Substitutions in a nanobody against an Actinomycetes Nudix hydrolase domain-containing protein

Target, a Nudix hydrolase domain-containing protein from Actinomycetes: MPIPEFIVALREKVGHAPLWLSGVSVVIRDDDGRVLLTRRADNGQWAVVSGVLEPGEEPSAAAVREAKEETGVDAELIRITSVDVTEPITYPNGDVTQYLDVCFLARWTGGDAHVADDENLEVAWFAPSELPSDMTETSRLRLAKALLDKPEAWFLR

Starting nanobody, numbered sequentially along its chain: QVQLVESGGGSVQAGGSLRLSCAASGNISDIIAMGWFRQGPGKEREGVASIYRTITFTYYTDSVKGRFTISQDNAKNTIYLQMNSLKPEDTAMYFCAGARVFSTKEFTEGEVDYWGRGTQVTVSS

The two are predicted to dock like this:
Amino acid sequence: MPIPEFIVALREKVGHAPLWLSGVSVVIRDDDGRVLLTRRADNGQWAVVSGVLEPGEEPSAAAVREAKEETGVDAELIRITSVDVTEPITYPNGDVTQYLDVCFLARWTGGDAHVADDENLEVAWFAPSELPSDMTETSRLRLAKALLDKPEAWFLR
Amino acid sequence: QVQLVESGGGSVQAGGSLRLSCAASGNISDIIAMGWFRQGPGKEREGVASIYRTITFTYYTDSVKGRFTISQDNAKNTIYLQMNSLKPEDTAMYFCAGARVFSTKEFTEGEVDYWGRGTQVTVSS
Repeated sequence: MPIPEFIVALREKVGHAPLWLSGVSVVIRDDDGRVLLTRRADNGQWAVVSGVLEPGEEPSAAAVREAKEETGVDAELIRITSVDVTEPITYPNGDVTQYLDVCFLARWTGGDAHVADDENLEVAWFAPSELPSDMTETSRLRLAKALLDKPEAWFLR
Repeated sequence: QVQLVESGGGSVQAGGSLRLSCAASGNISDIIAMGWFRQGPGKEREGVASIYRTITFTYYTDSVKGRFTISQDNAKNTIYLQMNSLKPEDTAMYFCAGARVFSTKEFTEGEVDYWGRGTQVTVSS
């Protein structure tokens, strides 16, 4: 999914000023315990599936939608694994954005993982013990939190 | 409620090796990263190495890269620090540390939620 239309409209009014947006991330596991990663076209780094909530969209709906749109994978959400705030991100065009992120753990239920949009260069499954070294910092943290052996979502106390 | 217990410290000649261990017990389920800090004579405590508990990423301060290796045995809730090619400047009290929040690659003192009591490493020339 390219930049959502609502964000384009906002940027026309505020320029590069900092925006506070809501995002979702999804850690998708197959039956062997591997996790699904995508290699981002914008920086060449591996990341978990993620995206921005559309206006009025529930985080759970956004998580399932982003998984399908980016990778073709059908995902059944299991639980929320973390809620946190990203550092401000300055994009190459000068835009500044900071996200509230809700991360989910999900089970792969169907669809063959593949590059399903033009925002990603690759899609692949990885064992947590053999993750690619060039993962984004945010995705390393989201994976580390999602794979904790507890049912509660992680949050900063 | 969380206890971190270090072992493996001692005295060694320069160029030698030591292996430190840190066993974690108690309610450790929300610890995301563990690692080692050290404090030399008259110096501030500094981060040495860290490891995520659930994924394979590690960090090392520049002065120990290539000489020290952090590892873990999750079945025993234990991390290790293999210290090779030891130098007199590695002389320090080494502390095990655990963090529930880990916002940078570098394991900083401000991120540490749990400390061990420390184990002394002395490297003589």

All structures and binding changes here are a computational model's predictions, not measurements.

1. I31N+I32W+T54L is predicted to be damaging relative to the starting nanobody, the first template. In the template, CDR1 residue Ile32 rests against target Lys145, Leu148 and Trp154, while Ile31 only grazes Leu148. Thr54 in CDR2 hydrogen-bonds to the backbone of target Ala144 and touches Leu147 and Leu148. A leucine side chain cannot make that bond, and tryptophan may crowd position 32, but the mutant has no reliable modelled pose in which to check either idea.

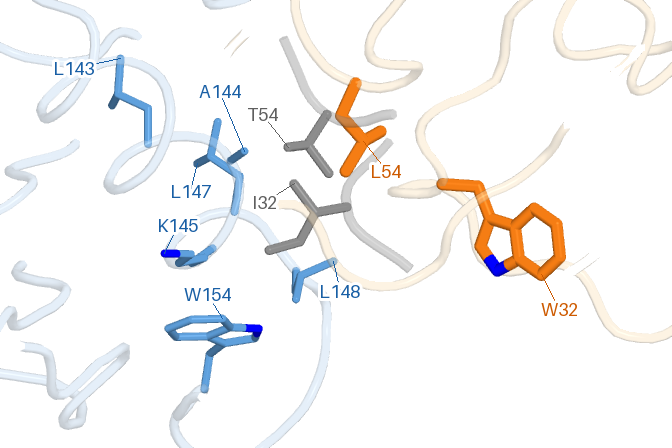
T54L and I32W near target Ala144, Leu148 and Trp154, with old side chains gray, new ones orange and target residues blue. These views use one predicted model apiece and draw its polar contacts as dashes; the description keeps to bonds found in a majority of the models.

2. D30H+Y52L+R100K is also predicted to be damaging, and its placement is uncertain. The template's Asp30 lies at the fringe near target Leu148 and Lys150, its Tyr52 covers target Leu141 and Ala144, and its Arg100 makes a backbone hydrogen bond to target Trp154. Lysine could keep a backbone bond, so losing the ring or the negative charge seems the likelier cost.

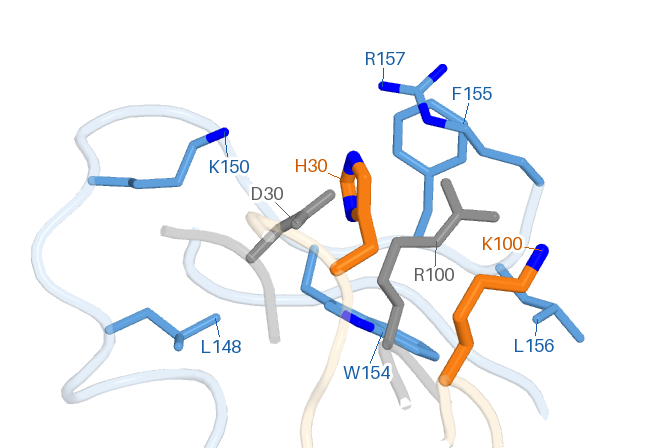
D30H and R100K with target Leu148, Lys150, Trp154 and Arg157.

3. D30R alone is predicted to be damaging. Although binder Asp30 hardly touches target Lys150, reversing its charge may turn a weak attraction into repulsion. This remains an inference, since the arginine cannot be placed with confidence.

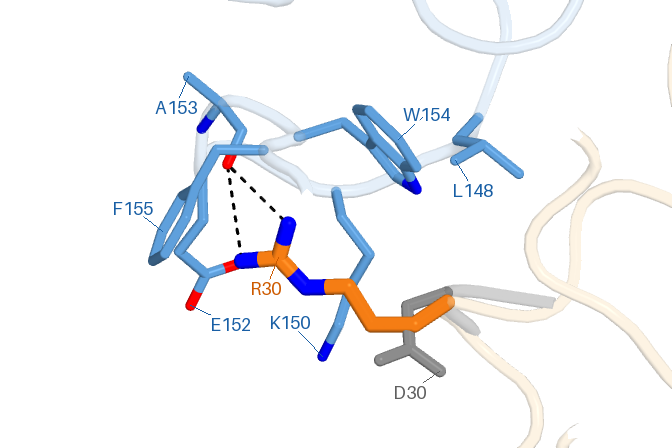
D30R beside target Leu148, Lys150 and Glu152.

4. For I32W+I55F+S103Y, the predicted effect is damaging. Binder Ile55 normally sits among target Leu131, Arg140, Leu143 and Ala144, and binder Ser103 just reaches target Glu137. Three larger aromatic side chains may be hard to fit at once, though no dependable pose shows which, if any, is obstructed.

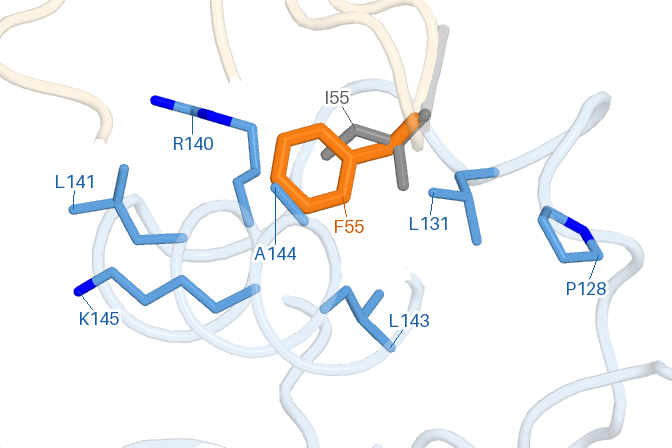
I55F laid onto the template's pose, among target Leu131, Arg140, Leu143 and Ala144.

5. Y52T+T56Q+R100D is predicted to be damaging, with no trustworthy bound arrangement. Threonine probably covers less of target Leu141 and Ala144 than the binder's Tyr52 ring does. The mutant also lengthens binder Thr56, which touches target Ser129, and reverses the charge at position 100, so the blame cannot be assigned.

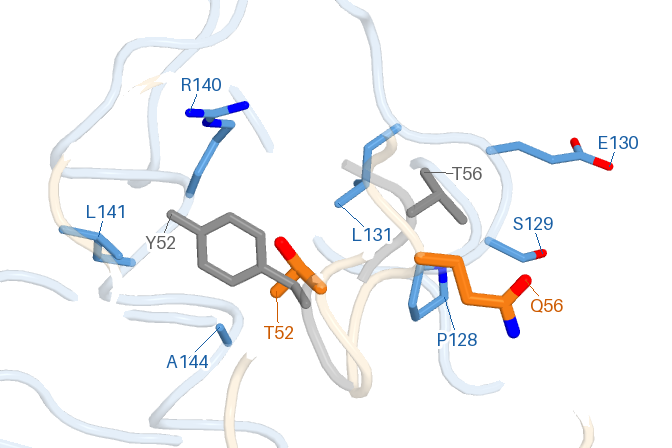
T56Q and Y52T near target Ser129, Leu141 and Ala144.

6. I32M+T54F+V101M comes out as damaging in the prediction, and its contacts are unresolved. Phenylalanine removes the binder's Thr54 hydroxyl, while flexible methionines replace its branched Ile32 and Val101, the latter lying against target Trp154 and Leu156. Hydrophobic character alone appears insufficient on this surface.

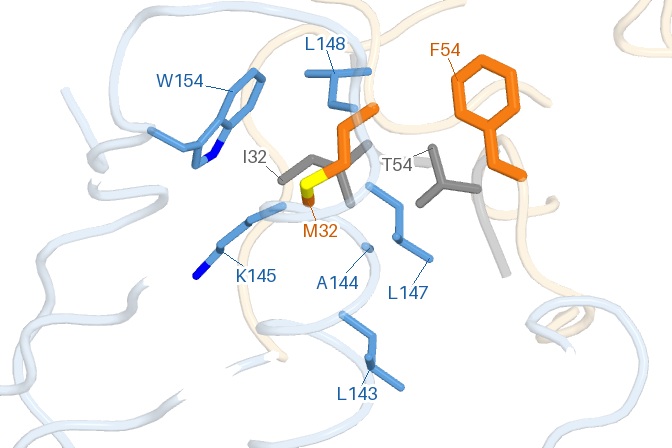
T54F and I32M with target Ala144, Lys145, Leu147 and Leu148.

7. I32M+F57L+R100S is predicted to be damaging, so the starting sequence remains the template. Its Phe57 spreads across target Leu131, Ser133, Met135 and Arg140, a surface that leucine may cover less well. I32M is shared with mutant 6 and is also suspect, but no reliable structure separates the effects.

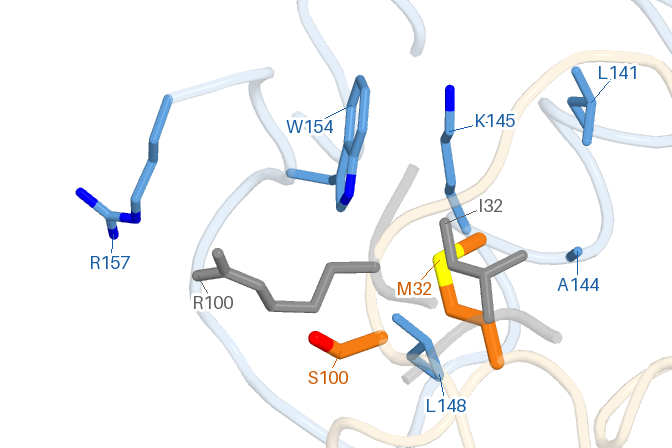
I32M and R100S near target Lys145, Leu148, Trp154 and Arg157.

8. I31W is predicted to be advantageous and enters the template. Both the old isoleucine and the new tryptophan make only glancing contact with target Leu148, so the contacts do not explain the gain at this CDR1 position.

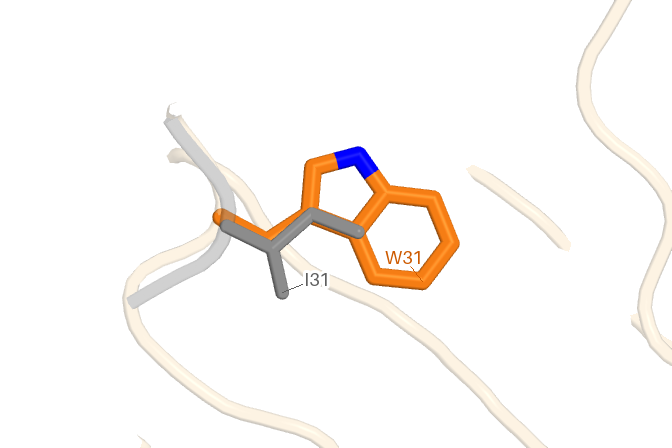
I31W, with no target residue close enough to be drawn.

9. Y52S+V101I+T104Y is predicted to be strongly damaging and yields no credible pose. In the template, Tyr52 and CDR3 residue Thr104 both lean on target Leu141. Shrinking one while greatly enlarging the other plausibly spoils the fit against that helix, although the milder V101I may contribute.

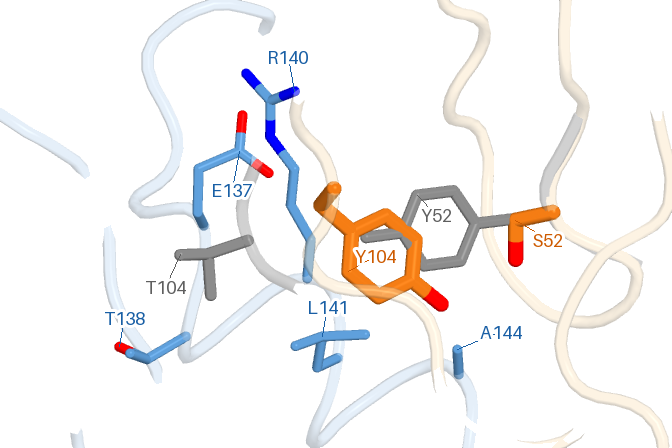
T104Y and Y52S laid onto the template's pose, near target Glu137, Arg140, Leu141 and Ala144.

10. F57Y+R100Y+E111Q is predicted to be tolerated, an essentially neutral change that is not kept. Binder Tyr57 retains target Arg140 but loses Leu131 and Met135. Binder Tyr100 removes a like-charge pairing with target Arg157 but gives up the backbone bond to Trp154, and position 111 has no lasting contact either way. Elsewhere, binder Thr56 gains a backbone bond to target Pro128 while CDR3 loses some packing. Gains and losses may cancel.

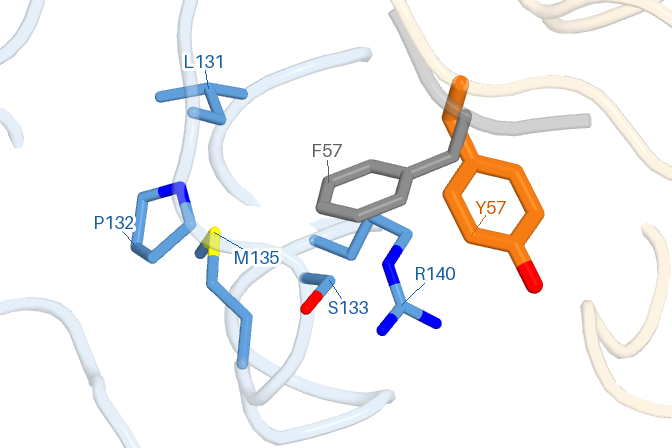
F57Y with target Leu131, Ser133, Met135 and Arg140.

11. A33Q is predicted to be advantageous and joins I31W in the template. Neither side chain makes steady contact with the target. In CDR3, Arg100 trades its backbone bond to target Trp154 for packing against it, and Val101 and Phe102 lose target Leu156 and Leu141, respectively. These shifts offer no clear explanation, and any benefit may be indirect.

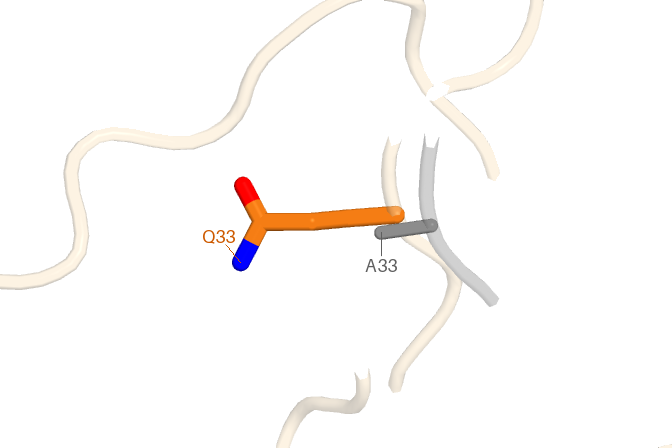
A33Q, with no target residue near enough to appear.

12. The predicted effect of Y52F+I55Y+F57Y is damaging. Binder Tyr55 reaches target Leu147 and hydrogen-bonds to the Arg140 backbone, and binder Arg100 regains its bond to target Trp154. However, binder Phe52 keeps only target Ala144, losing Arg140 and Leu141, while binder Tyr57 keeps only Arg140, and Thr56 leaves target Ser129. The lost CDR2 packing may outweigh the new bonds in this setting.

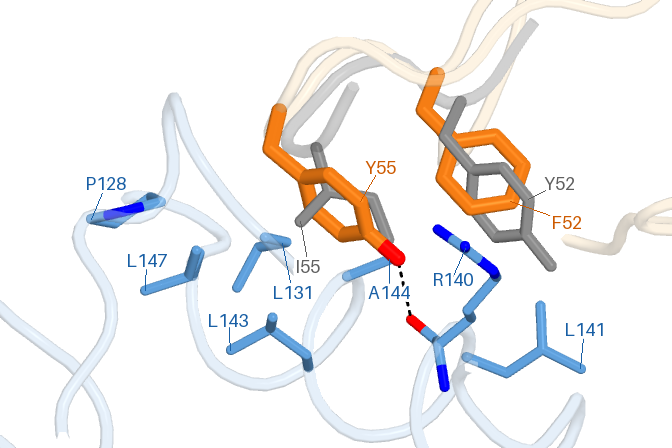
I55Y and Y52F among target Leu131, Arg140, Ala144 and Leu147.

13. I32K+Y52N+V101N is predicted to be severely damaging. Together, the three original side chains cover target Arg140, Leu141, Ala144, Lys145, Leu148 and Trp154, a largely nonpolar patch. Polar replacements would be costly to bury there, and the new lysine could be repelled by target Lys145. The mutant cannot be positioned reliably, so this reasoning rests on the template.

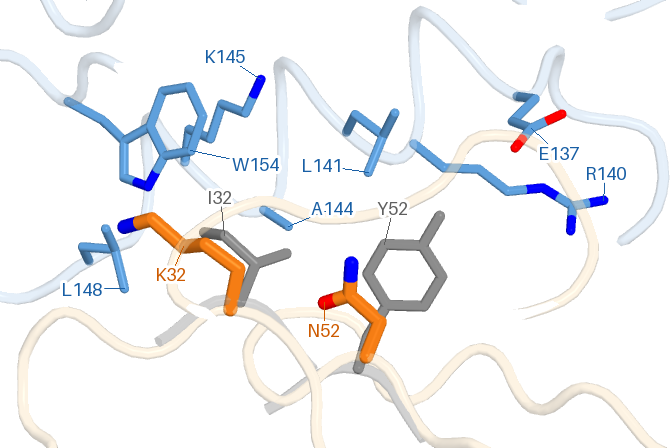
I32K and Y52N laid onto the template's pose, near target Leu141, Ala144, Lys145 and Trp154.

14. Q33S+T54S+R100S is predicted to be damaging. Binder Ser54 keeps the hydrogen bond to target Ala144 and the contact with Leu147 but loses Leu148, suggesting a role for threonine's methyl group. Binder Ser100 bonds to target Trp154 through the backbone but lacks arginine's packing against Trp154 and Arg157. Position 33 still has no steady contact, yet losing its glutamine may matter too.

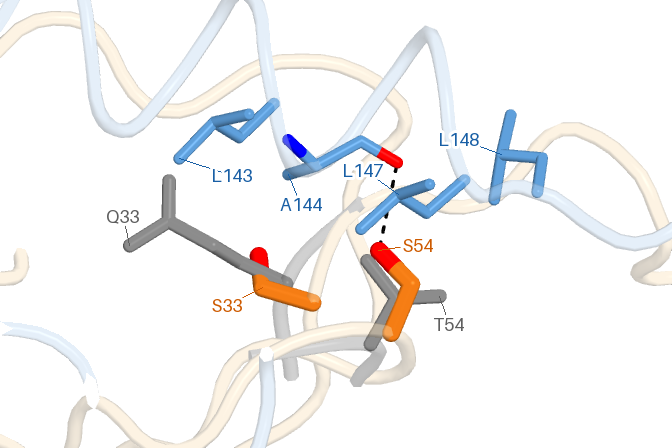
T54S and Q33S with target Ala144, Leu147 and Leu148.

15. Y52F+I55Y+F102P is predicted to be strongly advantageous, and all three substitutions enter the template. Binder Phe102 has no steady contact, whereas Pro102 nestles against target Leu141, Lys145 and Trp154. Binder Phe52 and Tyr55 make the same contacts as in mutant 12. The binder's Arg100 recovers its backbone bond and its Thr104 gains target Arg140, although its Thr56 and Phe57 lose contacts around target Ser129 to Ser133. The compact proline may seat CDR3 better, but this mutant also lacks the F57Y of mutant 12, so proline's share is not isolated.

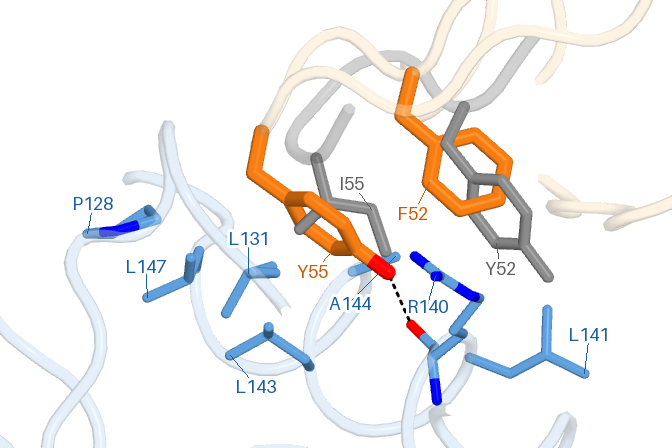
I55Y and Y52F beside target Arg140, Leu141, Leu143 and Ala144.

16. F57Q is predicted to be damaging. Binder Phe57 lies against target Arg140, which glutamine scarcely reaches. An aromatic ring offers arginine a broad, electron-rich face, and its loss is a reasonable explanation.

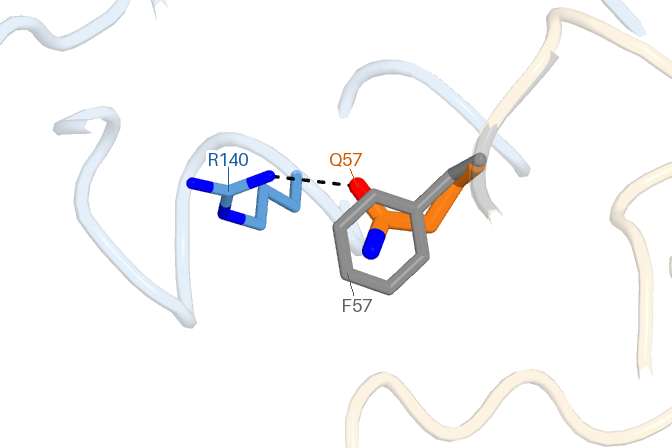
F57Q next to target Arg140.

17. F57Y+A99S+S103T is predicted to be advantageous and becomes the template. Binder Tyr57 preserves the ring against target Arg140, position 99 still has no stable contact, and position 103 still only brushes target Leu141. Binder Pro102 gains target Ala144, hinting at a subtle resettling of CDR3. No single substitution can be credited, particularly as F57Y also appears in mutants 10 and 12.

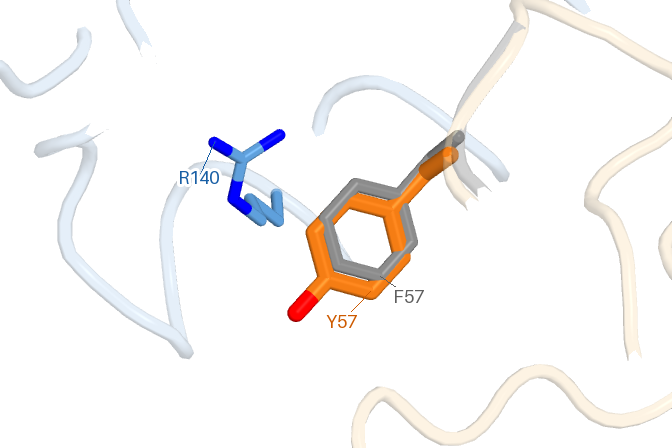
F57Y next to target Arg140.

18. The reversion Y55I is predicted to be damaging, so tyrosine stays. Isoleucine still touches target Leu131, Arg140, Leu143 and Ala144, but loses Leu147 and the hydrogen bond to the Arg140 backbone, and binder Pro102 slips off Ala144. Binder Phe52 gains target Leu141, and binder Thr56 gains target Pro128 and Ser129, apparently without compensating. This single change supports tyrosine in this template, probably for its reach and hydroxyl.

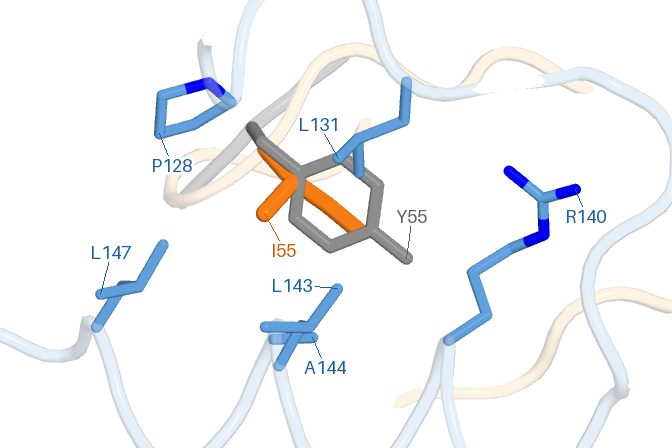
Y55I among target Leu131, Arg140, Leu143 and Leu147.

The best design overall is mutant 17, which carries I31W+A33Q+Y52F+I55Y+F57Y+A99S+F102P+S103T. Together these are predicted to be strongly advantageous over the start, with a confidently modelled interface.

Final nanobody: QVQLVESGGGSVQAGGSLRLSCAASGNISDWIQMGWFRQGPGKEREGVASIFRTYTYTYYTDSVKGRFTISQDNAKNTIYLQMNSLKPEDTAMYFCAGSRVPTTKEFTEGEVDYWGRGTQVTVSS

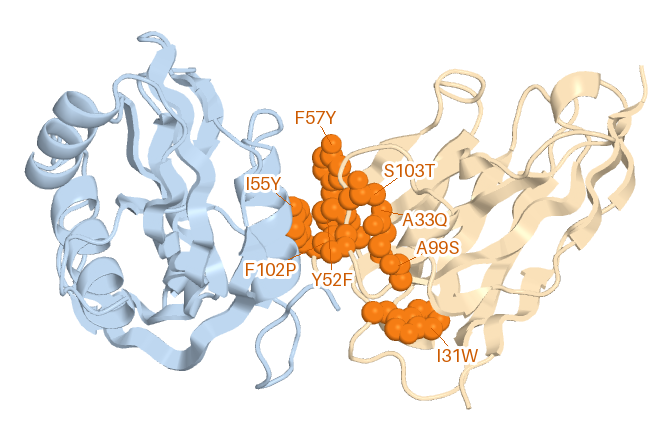
The whole final complex, with the target pale blue, the binder pale orange and side chains that differ from the start as orange spheres.

The predictions favor a binder that covers the target helix from Arg140 to Leu147, along with nearby Leu148 and Trp154, using closely fitted side chains and hydrogen bonds to the target backbone. In CDR2, that means threonine at 54 and tyrosine at 55, bonding to target Ala144 and Arg140, flanked by aromatic rings at 52 and 57. Compact nonpolar residues suit the rest of the patch, namely binder Ile32, Val101 and Pro102, with the binder's Arg100 bonding to target Trp154 and its Thr104 resting on the helix. Binder Trp31 and Gln33 are favored too, for reasons the contacts leave open.

The predictions disfavor arginine at binder position 30 near target Lys150, glutamine at 57, and a return to isoleucine at 55. With less certainty, because the changes come in combinations, they also argue against small or polar replacements at 52, polar residues at 32 and 101, and added bulk at 32, 54 and 104.